# Nanobody variants against an Spx/MgsR family regulator

The target is an Spx/MgsR family transcriptional regulator from Limosilactobacillus.

Target sequence: MILLYISVNSSSCRKARLWFNDHHISFTEHNVTSEGISRKQLLRIMGKTVNGTSDILCTRSNAYKSLKIRVNNLSFNDFVSLICRIPELLKTPIILTNDSIQIGFNQDEIRSFIPHNIRAEEIMDLERKSVV

Starting nanobody, numbered sequentially along the chain: QVQLVESGGGLVQAGGSLRLSCAASGRTEDIFAMGWFRQAPGKEREFVAVVYWESGSTDYAHSVKGRFTISRDNAKNTVYLQMNSLKPEDTAVYYCAVISFGPDPSLEQYWGQGTQVTVSS

All structures and outcomes here are model predictions, not experimental results.

## 1. Ser55Phe

Binder Ser55, in CDR2, hydrogen-bonds to target Asp78. The model says Ser55Phe strengthens the interface. The new ring rests against target Asn77, and binder Ser57 takes over the bond to Asp78, so the gain probably comes from adding packing without leaving that carboxylate unpaired. This variant becomes the template, the best design so far and the basis for further replacements.

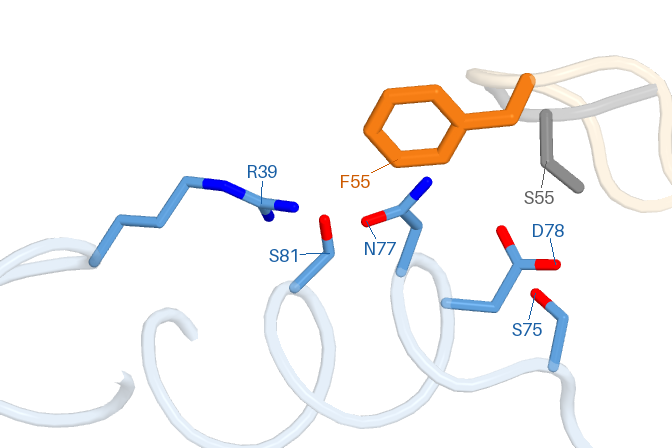
Ser55Phe near target Asn77 and Asp78, with the old side chain in gray, the new one in orange and target residues in blue. The close-ups each come from a single predicted structure, whose polar contacts are dashed; some don't hold up in repeat predictions, and the text doesn't count them.

## 2. Asp30His + Tyr52Leu + Phe101Leu

In the binder, Asp30 (CDR1) forms a salt bridge with target Arg85, Tyr52 (CDR2) lies against target Leu74 and Asp78, and Phe101 (CDR3) contacts target Leu82, Arg85 and Ile86. The model output for this combination is greatly impaired binding. No reliable pose emerges. Losing a negative charge and two aromatic rings could each matter, but their effects cannot be separated.

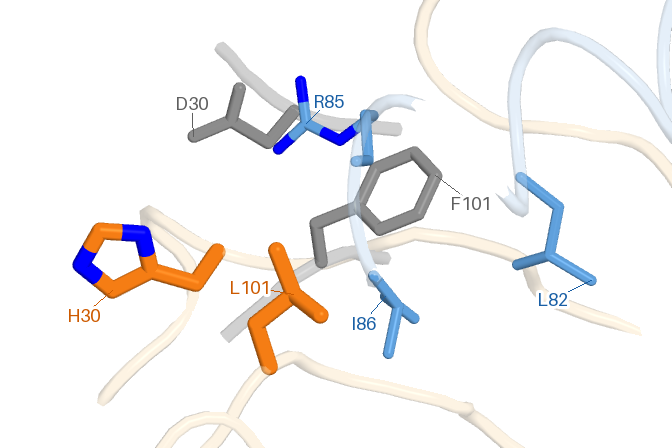
Phe101Leu and Asp30His, with target Leu82, Arg85 and Ile86.

## 3. Phe101Met

This replacement changes only binder Phe101, the ring against target Leu82, Arg85 and Ile86. Our model suggests that Phe101Met severely hinders recognition, and it cannot place the binder with confidence. Methionine is hydrophobic but flexible, so this patch seems to need a broad, rigid surface as well as nonpolar character.

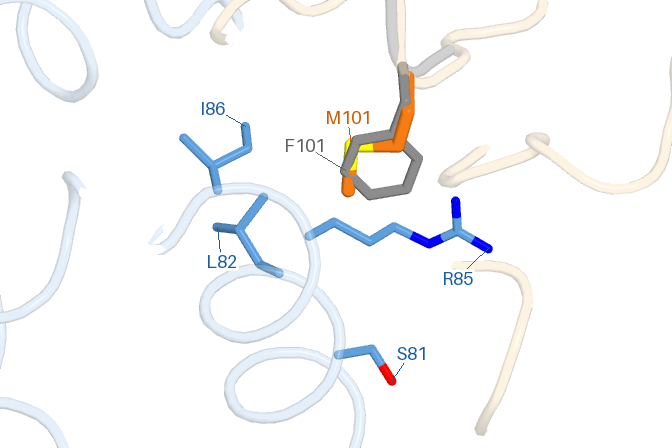
Phe101Met, with target Ser81, Leu82, Arg85 and Ile86.

## 4. Tyr52Asp + Phe55Leu + Ile99Phe

Binder Tyr52 covers target Leu74 and Asp78, binder Phe55 meets target Asn77, and binder Ile99, in CDR3, touches target Ile69. The variant is predicted to bind far more loosely than the template, and its pose is uncertain. An aspartate at 52 might repel target Asp78, although either of the other replacements could also be responsible.

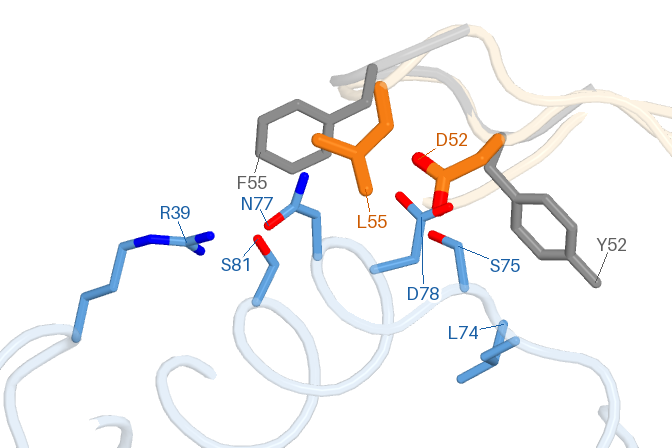
Tyr52Asp and Phe55Leu laid onto the template's pose, near target Leu74, Asn77 and Asp78.

## 5. Phe101Asp

Binder Phe101 sits against target Leu82, Arg85 and Ile86. When Phe101Asp is introduced, the predicted complex is much weaker, with no dependable binding mode. Aspartate could in principle pair with the arginine, but it probably loses the ring's packing and puts a charge against hydrophobic side chains.

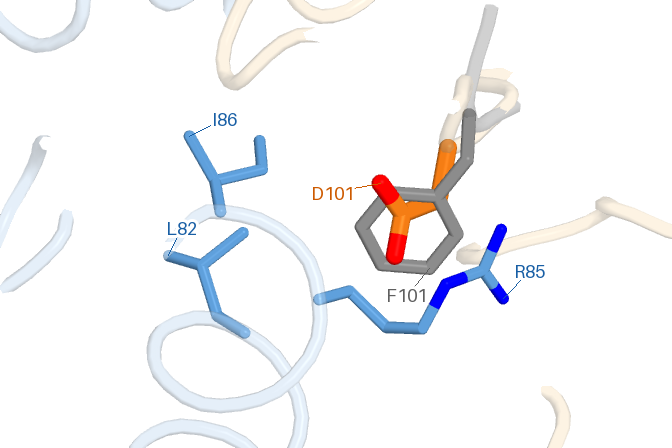
Phe101Asp laid onto the template's pose, with target Leu82, Arg85 and Ile86.

## 6. Phe55Leu

Binder Phe55 leans on target Asn77. The model says Phe55Leu alone greatly weakens the interface, leaving the binder's position unresolved. Leucine offers neither the flat face of phenylalanine nor the hydrogen bond of the original serine, which may be why it suits this polar spot poorly.

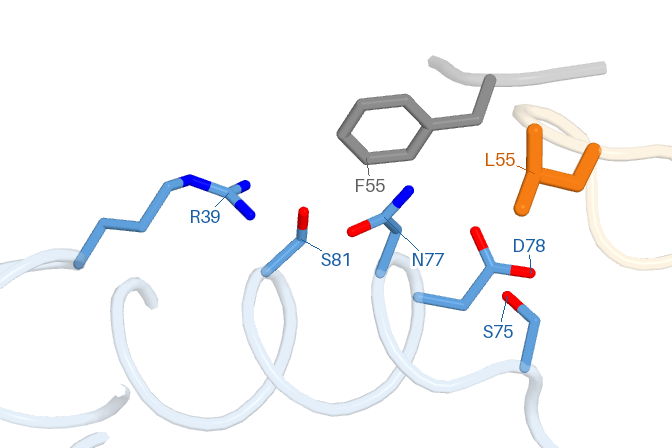
Phe55Leu, with target Ser75, Asn77, Asp78 and Ser81.

## 7. Ile99His

Binder Ile99 touches Ile69 in a target loop. The model output for Ile99His is improved binding. Histidine keeps that contact, packs against target Lys68 and hydrogen-bonds to its backbone, while binder Leu107 loses contact with target Leu82 and Ile86. Anchoring the loop through its backbone apparently outweighs that loss. His99 joins Phe55 in the template.

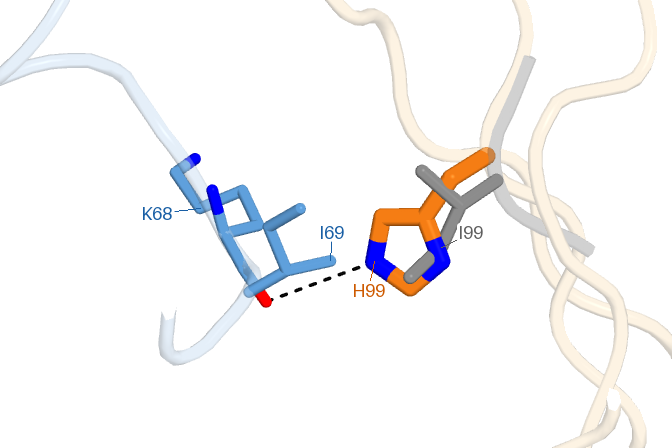
Ile99His, with target Lys68 and Ile69.

## 8. Phe55Ile

The ring of binder Phe55 still rests on target Asn77. Our model suggests that Phe55Ile strongly hinders recognition, and no trustworthy pose is found. Like leucine, isoleucine is branched and aliphatic, and it probably can neither lie flat on the asparagine amide nor hydrogen-bond as serine does.

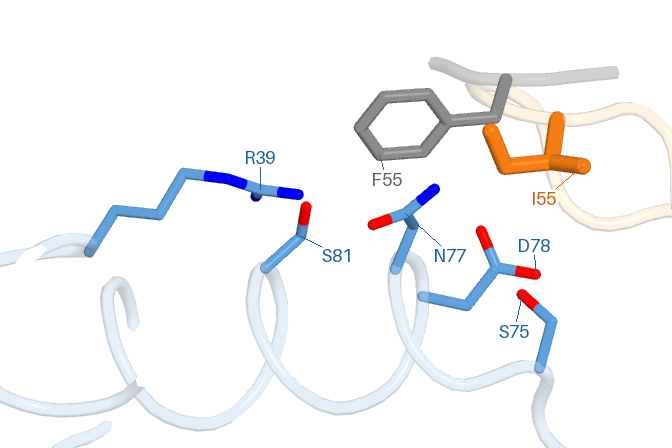
Phe55Ile, with target Ser75, Asn77, Asp78 and Ser81.

## 9. Gln109Tyr

Binder Gln109, in CDR3, lies against target Lys68. The Gln109Tyr variant is expected to bind more loosely than the template. Tyrosine packs against Lys68 and hydrogen-bonds to its backbone, but binder His99 loses both its bond and its packing there. Binder Leu107 also trades target Ile69 for Leu82. The tyrosine seems to compete with the histidine for the same loop, so its new bond only displaces an existing one.

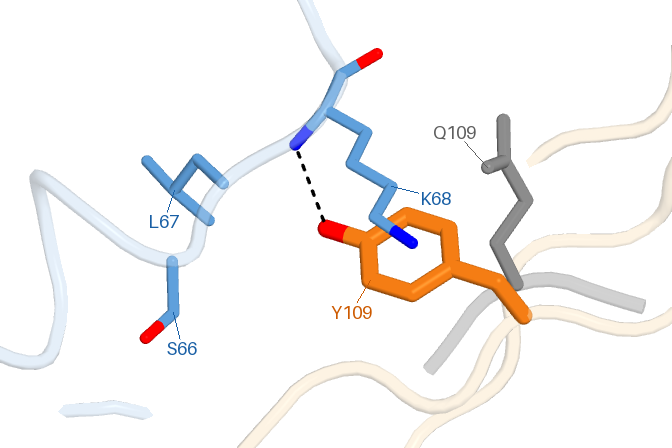
Gln109Tyr, with target Ser66, Leu67 and Lys68.

## 10. Tyr52Ile

Binder Tyr52 packs against target Leu74 and Asp78. With Tyr52Ile, the modelled complex is far weaker. Isoleucine touches the same residues, so the contacts do not explain the drop. The larger ring may simply cover this surface better.

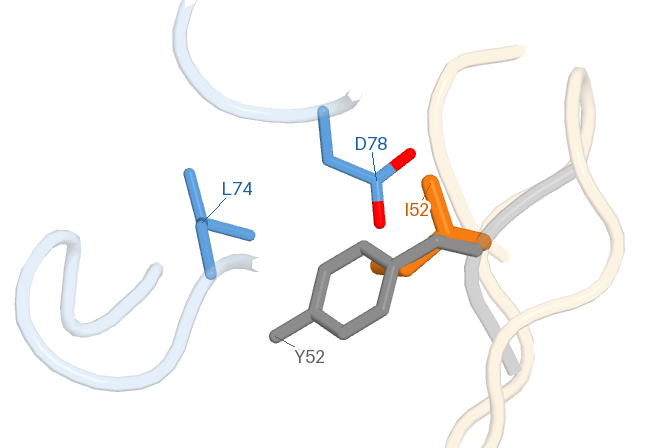
Tyr52Ile, with target Leu74 and Asp78.

## 11. Phe55Lys + Ser57Asn + Asp59Asn

In the binder's CDR2, Phe55 contacts target Asn77, Ser57 hydrogen-bonds to target Asp78, and Asp59 only grazes target Asn73. The model says this combination sharply weakens the interface, and it yields no convincing pose. Losing the ring at 55 is a plausible cause given the earlier variants, but the other replacements may contribute.

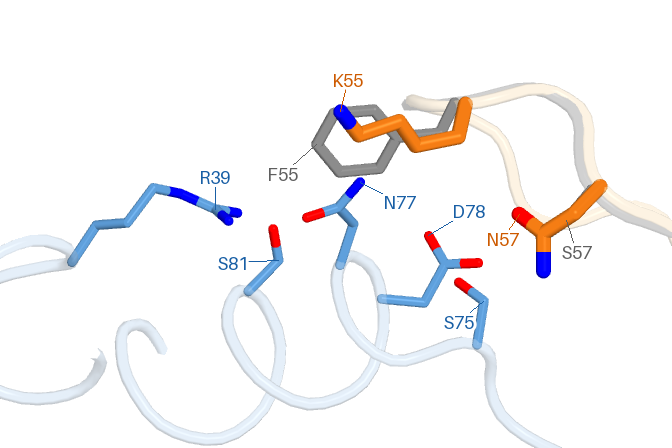
Phe55Lys and Ser57Asn laid onto the template's pose, near target Ser75, Asn77 and Asp78.

## 12. Gly102Thr

Binder Gly102, in CDR3, makes no lasting contact with the target. The model output for Gly102Thr is essentially unaltered binding. Threonine does not engage the target either, and the loop appears to have room for it. The template keeps glycine.

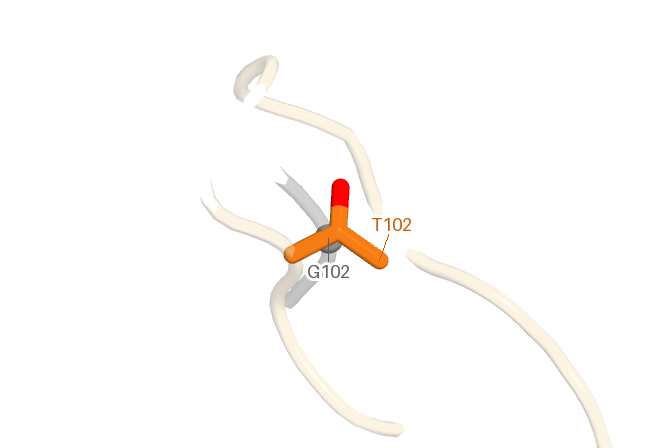
Gly102Thr, with no target residue close enough to draw.

## 13. Phe32Leu + Tyr52Ser + Phe101Tyr

Binder Phe32, in CDR1, sits against target Ile69, Leu74 and Leu82. Binder Tyr52 contacts target Leu74 and Asp78, and binder Phe101 contacts target Leu82, Arg85 and Ile86. Our model suggests that replacing all three badly hinders recognition, with no clear docking arrangement. Removing two rings likely costs much of the packing, so this variant cannot show whether tyrosine alone is tolerated at 101.

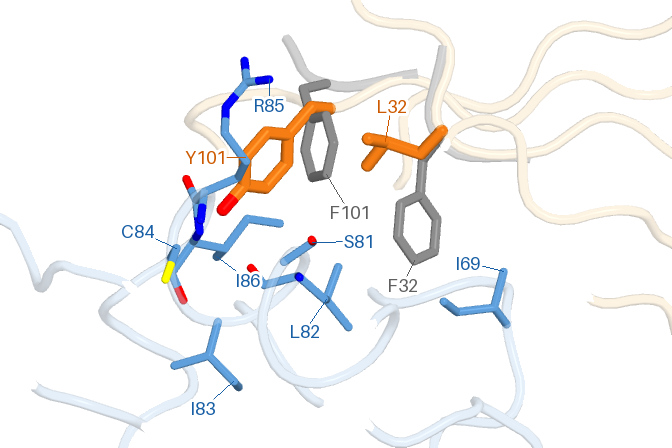
Phe101Tyr and Phe32Leu laid onto the template's pose, with target Ile69, Leu82, Arg85 and Ile86.

## 14. Ser57Arg + Gly102Thr + Pro105Arg

Binder Ser57 hydrogen-bonds to target Asp78, binder Gly102 has no stable partner, and binder Pro105, in CDR3, touches target Ile86. The variant is predicted to bind more tightly than the template. Arg57 now hydrogen-bonds to the backbone of target Asn73. Arg105 packs against target Pro87 and Glu88 and forms a salt bridge with the glutamate.

Thr102 stays clear of the target and makes little difference alone, so the arginines are the likelier source of the gain, though neither is isolated. All three replacements enter the template.

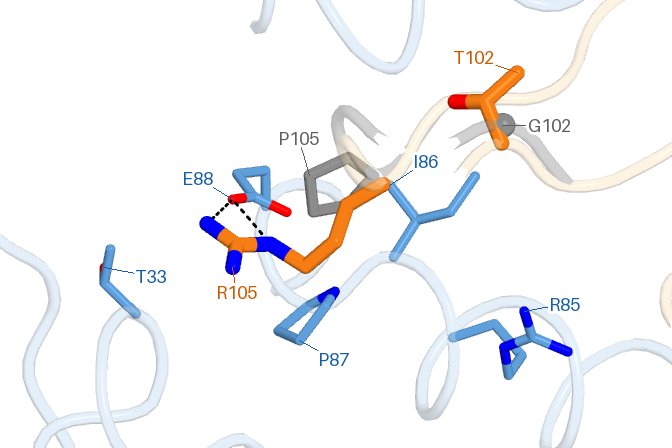
Pro105Arg and Gly102Thr, with target Ile86, Pro87 and Glu88.

## 15. Arg105Glu

Binder Arg105 lies along target Pro87 and pairs with target Glu88. When Arg105Glu is introduced, the predicted complex is far weaker and has no well-defined pose. Neutral proline is tolerated here in earlier templates, so repulsion from Glu88 probably adds to the loss of the salt bridge.

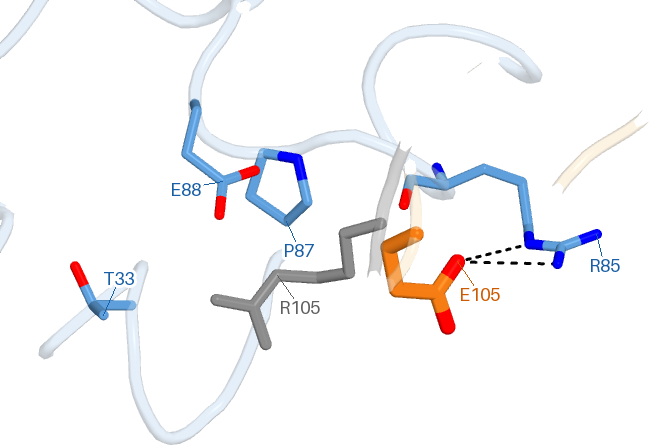
Arg105Glu, with target Arg85, Pro87 and Glu88.

## 16. Phe32Leu

In the current template, binder Phe32 contacts target Ile69, Leu74, Asp78 and Leu82. The model says Phe32Leu greatly weakens the interface. Leucine only brushes Ile69. Binder Asp30 gains packing against target Arg85, while binder Arg105 loses its packing against target Glu88. The smaller side chain probably leaves this mostly hydrophobic patch underfilled.

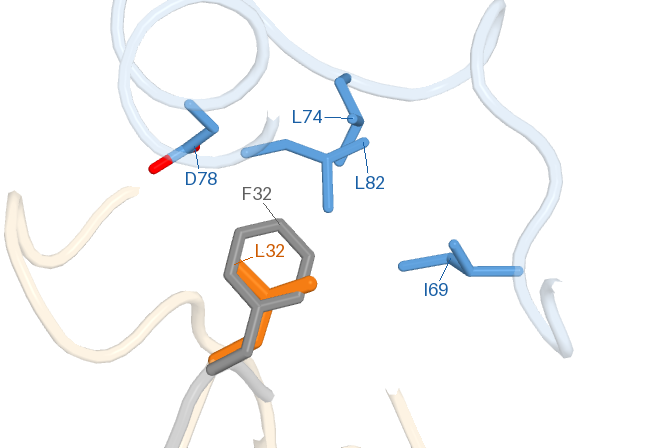
Phe32Leu, with target Ile69, Leu74, Asp78 and Leu82.

## The best design

Variant 14 is the best overall and carries Ser55Phe + Ser57Arg + Ile99His + Gly102Thr + Pro105Arg. Its modelled interface is confident, and its predicted binding is far better than that of the starting nanobody.

Final sequence: QVQLVESGGGLVQAGGSLRLSCAASGRTEDIFAMGWFRQAPGKEREFVAVVYWEFGRTDYAHSVKGRFTISRDNAKNTVYLQMNSLKPEDTAVYYCAVHSFTPDRSLEQYWGQGTQVTVSS

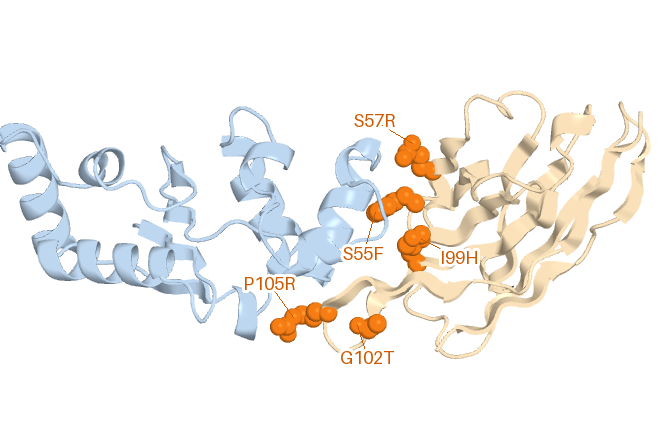
The final complex, with the target in pale blue, the binder in pale orange and side chains that differ from the start as orange spheres.

## What this target wants from a binder

The predictions favor aromatic rings at four binder positions. Phe32 covers target Ile69, Leu74 and Leu82, Tyr52 lies on target Leu74 and Asp78, Phe55 meets target Asn77, and Phe101 rests on target Leu82, Arg85 and Ile86.

Around these rings, they favor well-placed polar side chains. Binder His99 holds the backbone of target Lys68, and binder Arg105 complements target Glu88. Binder Arg57 reaches the backbone of target Asn73, though its individual value is unknown. The best design also retains binder Asp30 at target Arg85, binder Glu54 at target Ser81 and binder Leu107 at target Leu67 and Ile69, none of them tested alone. Binder position 102 accepts glycine or threonine.

The predictions argue against exchanging any of the four rings for an aliphatic side chain, even a hydrophobic one. They also disfavor a negative charge at binder position 101 or 105, and a tyrosine at 109 that appears to compete with His99 for target Lys68.